Side-chain swaps in a minibinder designed against a Bacillota ACT domain protein

The target, UPF0735 ACT domain-containing protein SAMN02745229_03843, is modelled with this sequence: MKEHSGYYIVQRQAIPEVLIKVVEAKKLLESGRVRTVNEAVAQVDISRSSFYKYKDDIYEFHDSLSGSTFTLTFQVDDEPGLLSDVLGIIAKSGANILTIHQSIPIDGVASLSISLQVIDEGVSVTDLSSAIGERTGVHKVQISGRGSGVS

The starting binder has 71 residues: VSEEAKRLAGRIERNPDDGSATLYFSEGITTRELVEAYREVGGLTTLRDPADVMELVADVLARRLLERLAQ

Structure prediction before any mutation:
């Protein structure tokens, strides 16, 4: 099996306690409940070295809705039927479309942002992204999860 | 198509600052119905105003919903 991204989603109970405490320490600092790393790590009972070792390697997943929510962004050429074809690919994958955001076209190219809900664990967002990118006239396809780049 | 029927299809929110628009779908609308509505309207990028396209899509969705309920 080839390595695809290097990220995994796991149940909390499968995570070593030291990593959970690193997340807790980051939350204390971000909330302002403590002002220094020394205070944060003392409160959750980990070493300063463990905090720095793992602080960029683990993040809390925030789910404000049932199921997994993803944002799909892409650009489309000014061609009749192109967007409906992309939406058809999404429908075939089993993902549910929640919202569609469209910009005014600039130079014959429109930017789209579509919010998706994935209920079925068998839906591959990587395969979905690839399938959409294969449609001629679709560019810059990206899929990101909720809270990408934040805790 | 009545205002009540359009509300069943969803809500359109226009950003007056940049002209972009967002269509929020009602829970009773399936993704397949949405795809078919966009195909019937004939594509988003051939119309210059996103909100106008979404109003046409909402009209199609509302009409199809009313036909389904009448059966």
């Amino acid at each position: 099996m080839k390595e695809h991204s290097g990220y995994y989603i796991v149940q909390r109970q499968a995570i070593p306690e030291v990593l959970i405490k690193v997340v807790e320490a980051k939350k204390l600092l971000e909330s302002g409940r403590v002002r220094t790393v020394n205070e944060a790590v003392a409160q959750v009972d980990i070493s300063r070295s463990s905090f720095y070792k793992y602080k960029d390697d683990i993040y809390e997943f925030h789910d404000s809705l049932s199921g997994s929510t993803f944002t799909l962004t892409f650009q489309v050429d000014d061609e009749p039927g192109l967007l409906s074809d992309v939406l058809g690919i999404i429908a075939k994958s089993g993902a549910n479309i929640l919202t569609i955001h469209q910009s005014i076209p600039i130079d014959g190219v429109a930017s789209l942002s579509i919010s998706l809900q994935v209920i079925d664990e068998g839906v591959s967002v990587t395969d979905l992204s690839s399938a959409i990118g294969e449609r001629t006239g679709v560019h810059k396809v990206q899929i990101s999860g909720r809270g990408s780049g934040v805790s | 198509v009545s205002e009540e029927a359009k509300r069943l299809a969803g809500r359109i929110e226009r950003n007056p600052d940049d002209g972009s628009a967002t269509l929020y779908f009602s829970e009773g609308i399936t993704t397949r119905e949405l795809v078919e509505a966009y195909r019937e309207v004939g594509g988003l990028t051939t119309l210059r105003d996103p909100a106008d396209v979404m109003e046409l899509v909402a009209d199609v969705l509302a009409r199809r919903l009313l036909e389904r309920l009448a059966q």

The site comprises a target strand running from N96 to Q102, a helix bearing L83, S84, L87 and A91, and the nearby loops. The binder's second strand pairs with the target strand through backbone hydrogen bonds from A21, L23 and F25. Its second helix lays T31, L34, V35 and Y38 on a largely hydrophobic surface, while P50 and M54 of its third helix rest on target I104, Q102 and I100. None of these binders has been made or tested, so every structure and outcome is a prediction.

The first candidate carries L44→R in the binder's second helix, and the modelled interface improves. Neither side chain holds a steady contact with the target, so the contacts do not explain the gain. This design becomes the current lead, and each later candidate is built on and compared with the lead of the moment.

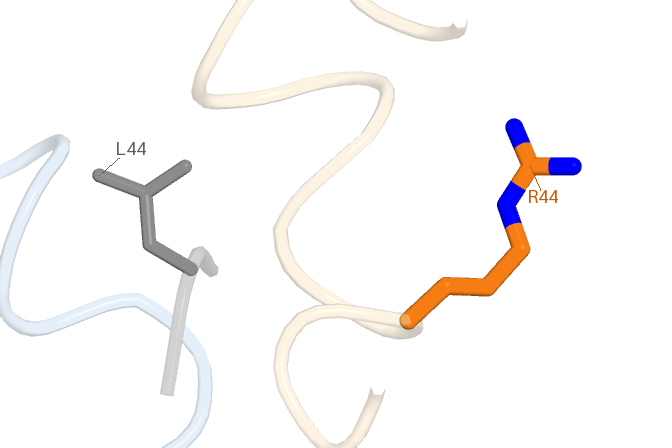
L44→R, with no target residue near enough to draw; close-ups show old side chains in gray, new ones in orange and target residues in blue. Only one of the repeated predictions is pictured each time, with dashes for its possible hydrogen bonds; the text goes by what most predictions agree on, which may be fewer bonds.

With T22→Y in the strand and T46→N and R48→F in the loop after the second helix, the modelled interface deteriorates sharply. Y22 still lies against target H101 but loses threonine's hydrogen bond to it, and binder S20 picks one up instead. N46 settles against target D78, while F48, like the arginine, only grazes P105. The lost bond may contribute, but the swaps cannot be separated, and none is kept.

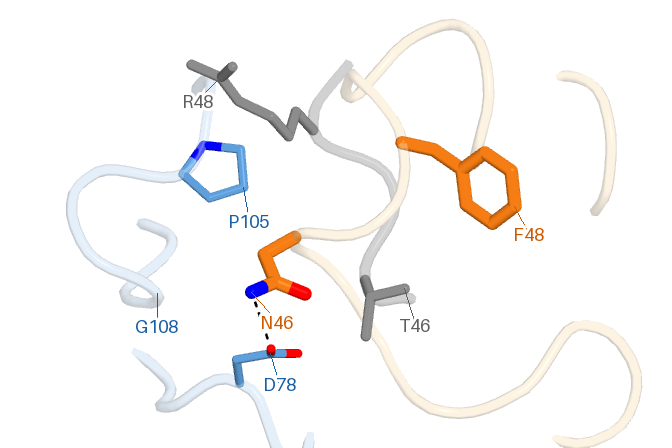
T46→N and R48→F near target D78, P105 and G108.

The strand swap Y24→H leaves the modelled interface essentially unchanged. Histidine rests on target T99 as tyrosine does, which suggests that this contact needs neither the larger ring nor its hydroxyl. The current lead keeps Y24.

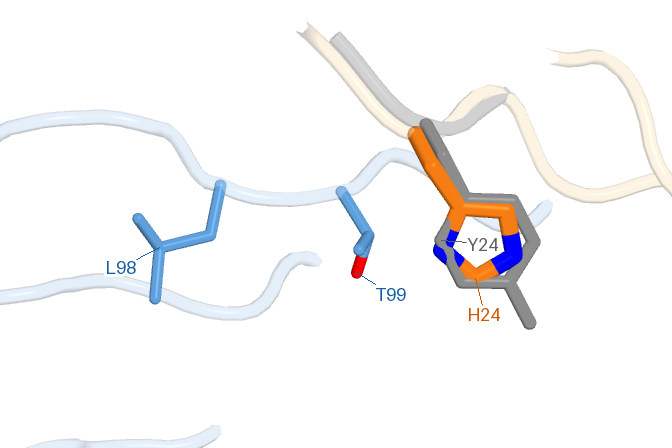
Y24→H beside target L98 and T99.

S20→N, near the start of the same strand, makes the modelled interface deteriorate. Serine only brushes target H101, Q102 and S103, whereas asparagine presses on H101 and S103 and hydrogen-bonds to the backbone of I104. The added contacts do not explain the decline, although a larger side chain may be awkward to accommodate here. Serine stays.

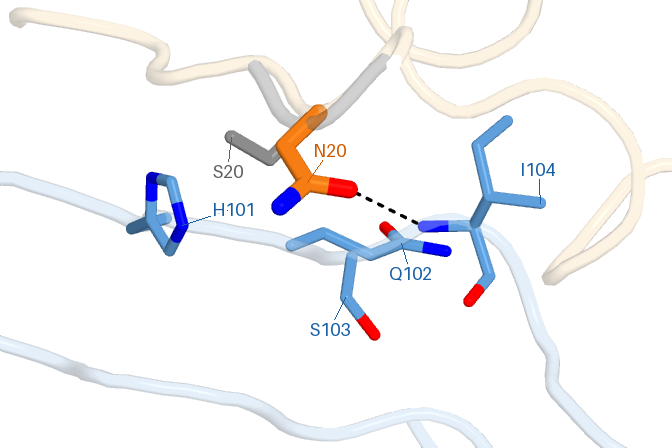
S20→N with target H101, Q102, S103 and I104.

Combining G19→S and S20→L in the strand with R48→L in the loop causes a severe deterioration. The model no longer places the binder reliably, so no new contacts can be read. The original residues make only glancing contact with target H101 to P105. Lost flexibility at G19 or added bulk at position 20 could disturb this end of the strand, but both are conjecture, and the candidate is dropped.

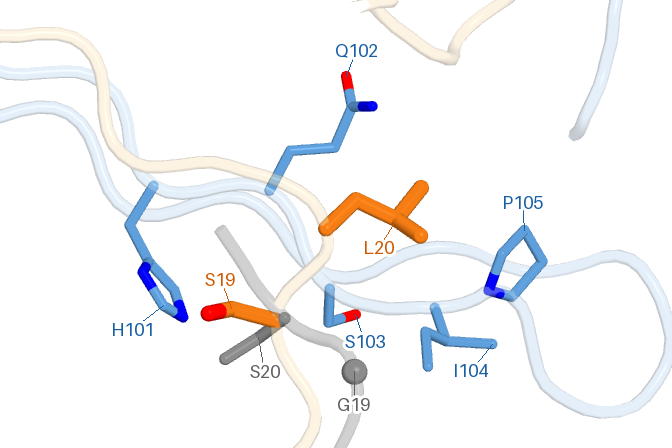
S20→L and G19→S with target H101 to P105.

The next candidate pairs L23→D and F25→Y in the strand with T31→L in the second helix. The modelled interface deteriorates greatly, again leaving no trustworthy binding pose. In the current lead, L23 pairs with the backbone of target I100, F25 covers I97 to I100, and T31 touches A91 and I97 while hydrogen-bonding to the I97 backbone. The swaps bring a charge and a hydroxyl toward a hydrophobic region and remove the threonine hydroxyl. Any of these could be costly, and none goes forward.

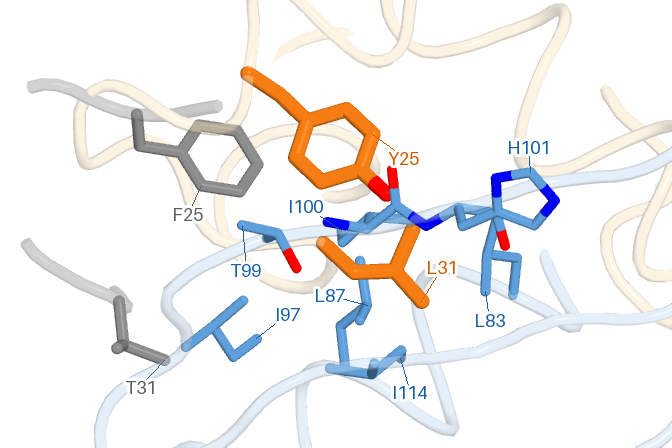
T31→L and F25→Y, laid onto the earlier pose, with target residues including L87, I97, T99 and I100.

When F25→I is joined by D59→E and L69→E in the third helix, the modelled interface improves. Isoleucine, whose branched side chain suits a strand, stays against target I97, L98 and T99 and bonds to the L98 backbone, but does not reach I100. Positions 59 and 69 have no stable target contact before or after. Elsewhere, binder T22 stops leaning on H101, and binder L47 gains backbone hydrogen bonds to D78 and Q102 along with packing against Q102. Better seating of that loop may underlie the gain, though no single swap can be credited. All three enter the current lead.

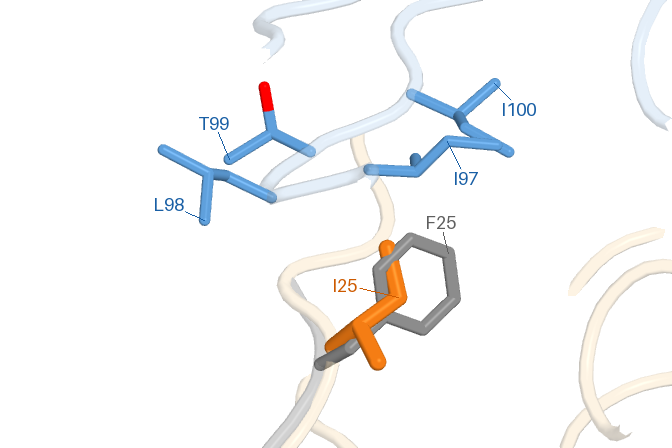
F25→I against target I97, L98, T99 and I100.

T22→N in the strand, L47→E in the loop and P50→L at the start of the third helix together produce a large deterioration. N22 keeps the hydrogen bond to target H101 and adds packing there. E47, however, gives up all of leucine's hold on D78, Q102 and A110, plausibly because a carboxylate is unwelcome beside the acidic D78. L50 retains Q102 but loses proline's contacts with S103 and I104, and binder M54 slips off H101. The current lead stands.

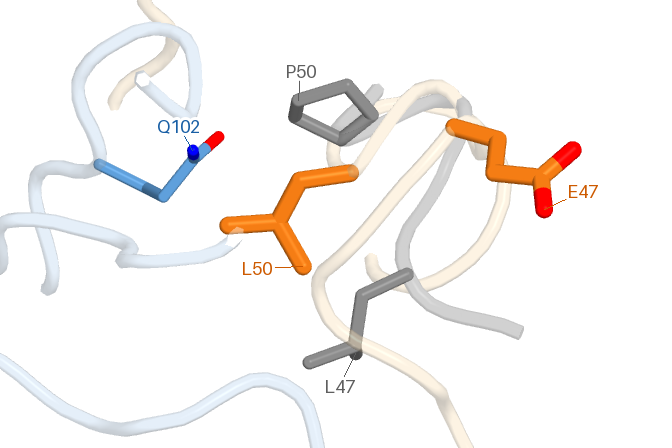
L47→E and P50→L near target Q102.

A candidate with L8→R in the first helix, G28→L in the loop after the strand and G42→A in the second helix improves the modelled interface. Positions 8 and 28 remain without lasting target contacts. G42 skims target P80, A42 also skims G81 and S84, and binder Y38 now leans on S84. Alanine generally stabilizes a helix relative to glycine and may steady this one, but its effect is not isolated. The current lead takes all three swaps.

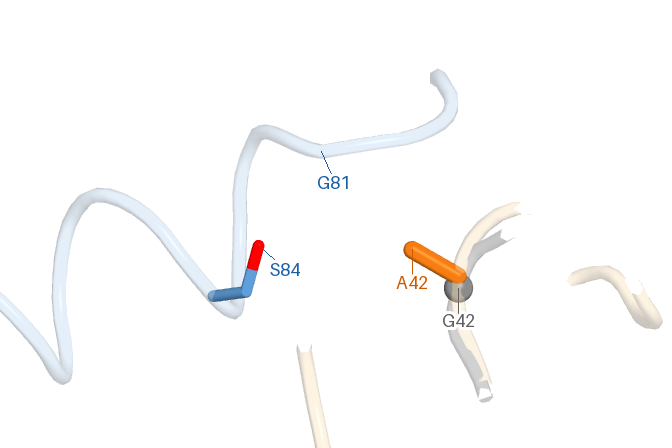
G42→A beside target G81 and S84.

With Y24→I and the reversal I25→F in the strand, plus L47→M in the loop, the modelled interface deteriorates. I24 still sits on target T99, and F25 keeps the backbone bond to L98 while trading packing on L98 for I97 and I100. The flexible M47 preserves leucine's contacts and extends to V76 and L83. Nothing in this broader footprint explains the decline, and the swaps are discarded.

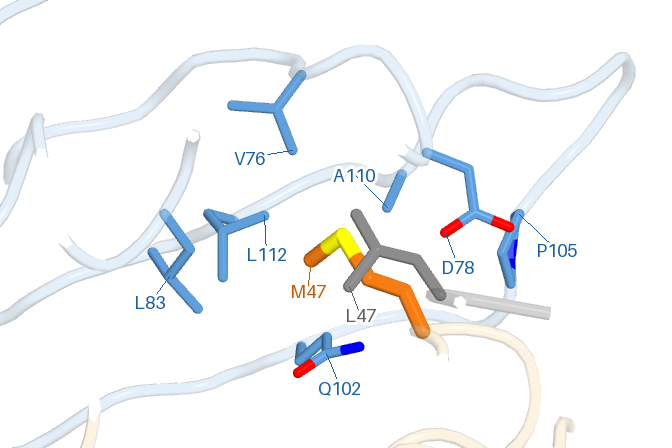
L47→M among target residues including V76, D78, L83, Q102 and A110.

A21→M and Y24→L in the strand, together with M54→R in the third helix, make the modelled interface deteriorate markedly. M21 remains paired with target Q102 but loses its backbone hydrogen bond to H101, and L24 keeps the T99 contact. R54 lies against Q102 instead of I100, as might be expected when a charged side chain replaces one covering a hydrophobic residue. Binder I25 also loses its packing on T99, and L47 its packing on D78 and Q102. None of the three is retained.

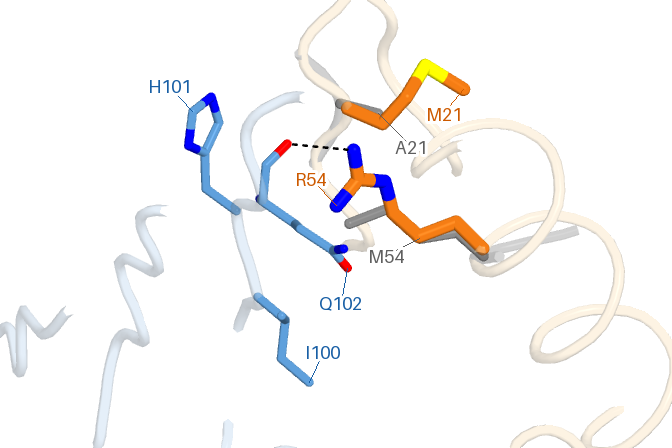
M54→R and A21→M with target I100, H101 and Q102.

Next come S20→Y in the strand, R39→E in the second helix and L47→F in the loop, and the modelled interface deteriorates. Y20 lies on target H101 and S103, while neighbouring binder A21 loses its bond to H101. E39 only grazes S84, on which arginine rests. F47 has no persistent target contact, suggesting that a rigid ring fits poorly where leucine lodges between D78, Q102 and A110. The current lead is unchanged.

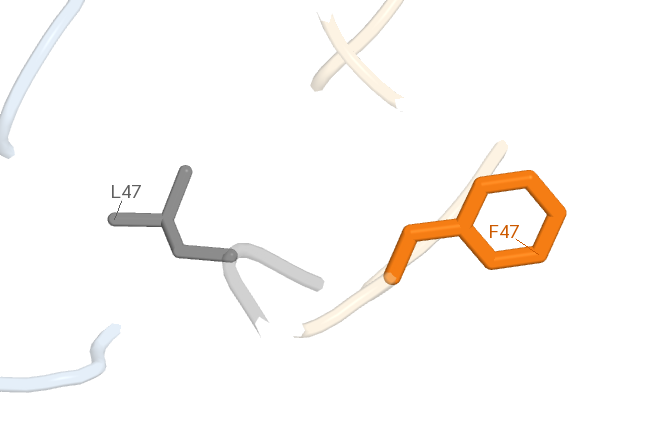
L47→F, with no target residue near enough to draw.

The single strand swap I25→T makes no appreciable difference to the modelled interface. Threonine preserves the backbone pairing with target L98, shifts its packing from L98 and T99 to I97 and L98, and adds hydrogen bonds to their backbones. These polar contacts may compensate for the smaller hydrophobic surface. I25 remains in place.

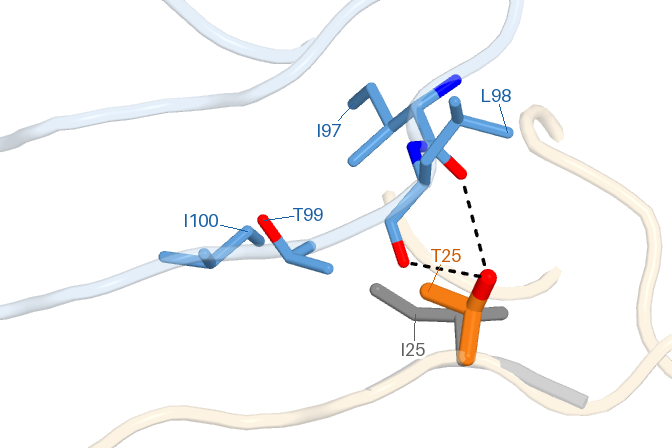
I25→T against target I97, L98, T99 and I100.

With L23→N and Y24→G in the strand and R32→D in the second helix, the modelled interface holds about level. N23 maintains the pairing with target I100, which uses main-chain atoms. G24 merely skims L98 and T99, binder I25 loses its packing on T99, and D32 brushes A91 where arginine has no stable contact. Close cover of T99 therefore appears dispensable, at least in this combination. The swaps are not adopted.

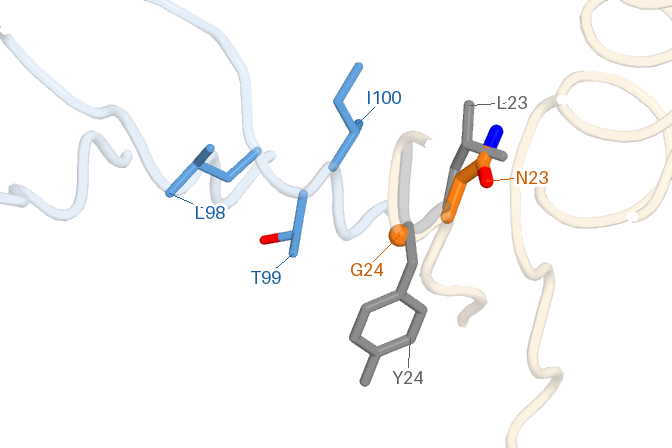
L23→N and Y24→G with target L98, T99 and I100.

A large deterioration follows A21→G in the strand, Y38→E in the second helix and P50→Y in the third. G21 keeps its backbone bonds to target H101 and Q102. E38 hydrogen-bonds to S84 and still touches L87, but abandons L83 and I100, both covered by the tyrosine. Y50 reaches L83 and Q102 while leaving S103 and I104. The binder shifts, separating I25 from T99 and R39 from S84 and breaking the L47 bond to D78. A charge on the hydrophobic patch and extra bulk at position 50 are both plausible causes, and the candidate is set aside.

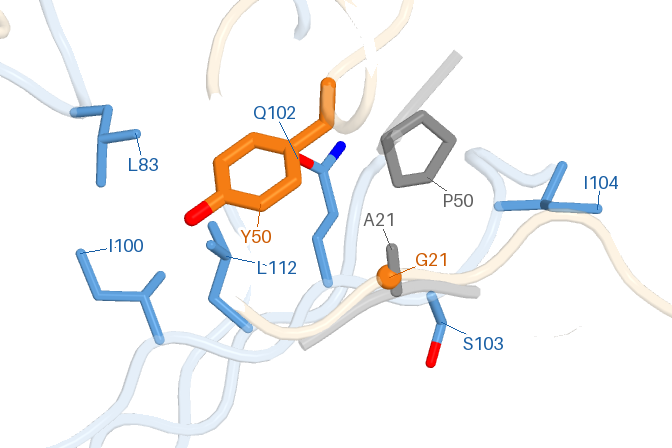
P50→Y and A21→G with target residues including L83, I100, Q102, S103 and I104.

On its own, R32→L in the second helix leaves the modelled interface much as it is. Neither residue engages the target steadily, consistent with a position that tolerates very different chemistry. The current lead retains arginine.

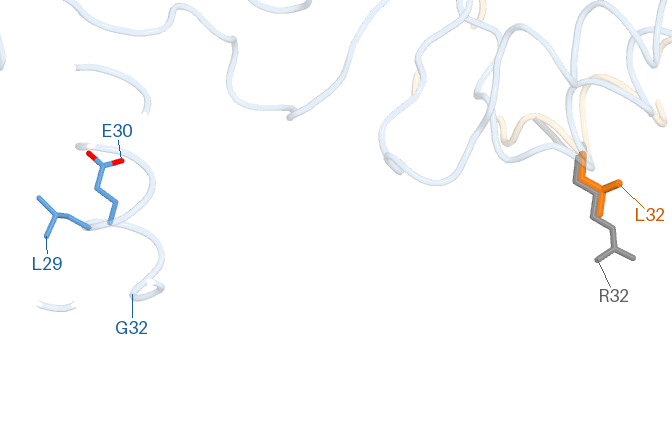
R32→L near target L29, E30 and G32.

Y24→F in the strand, L47→P in the loop and M54→G in the third helix make the modelled interface deteriorate. F24 preserves the contact with target T99. P47, which has no backbone NH to donate, loses the hold on D78, Q102 and A110, and G54 has no side chain to cover I100. Binder A21 and T31 also lose their hydrogen bonds to H101 and the I97 backbone. Positions 47 and 54 are the likelier sources of the decline, and the candidate is not carried forward.

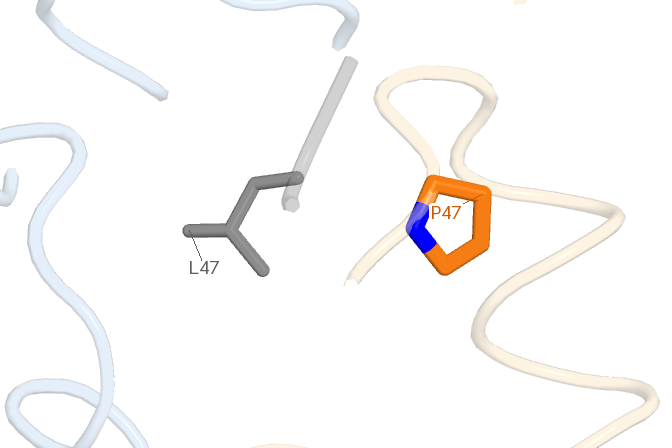
L47→P, with no target residue near enough to draw.

The best design overall carries L8→R, F25→I, G28→L, G42→A, L44→R, D59→E and L69→E. Its interface is confidently predicted and far better than the starting one, although only position 25 among these swaps makes firm contact with the target. Its sequence is: VSEEAKRRAGRIERNPDDGSATLYISELITTRELVEAYREVAGRTTLRDPADVMELVAEVLARRLLEREAQ

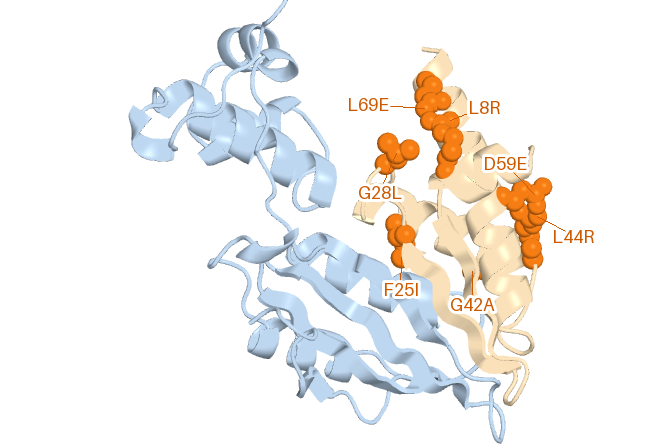
The final complex, with the target in pale blue, the binder in pale orange and side chains that differ from the start as orange spheres.

For this target, the predictions favor a binder strand that pairs through positions 21, 23 and 25 with target Q102, I100 and L98, with T22 hydrogen-bonding to H101. A compact branched residue, isoleucine or threonine, suits position 25, while positions 24 and 32 appear permissive. The second helix is best left with T31 bonded to the backbone of target I97, nonpolar L34 and V35 against I97 and L87, aromatic Y38 across L83, L87 and I100, and R39 on S84. Beyond it, the predictions favor leucine at 47 against target D78, Q102 and A110, proline at 50 beside I104, and methionine at 54 over I100.

They disfavor enlarging S20, replacing L47, adding bulk at position 50, and placing charge at positions 38 or 54. Apart from S20→N, these cautions rest on combined swaps and are less certain for any one position. Extra contacts alone do not ensure better predicted binding, and positions away from the target also merit attention.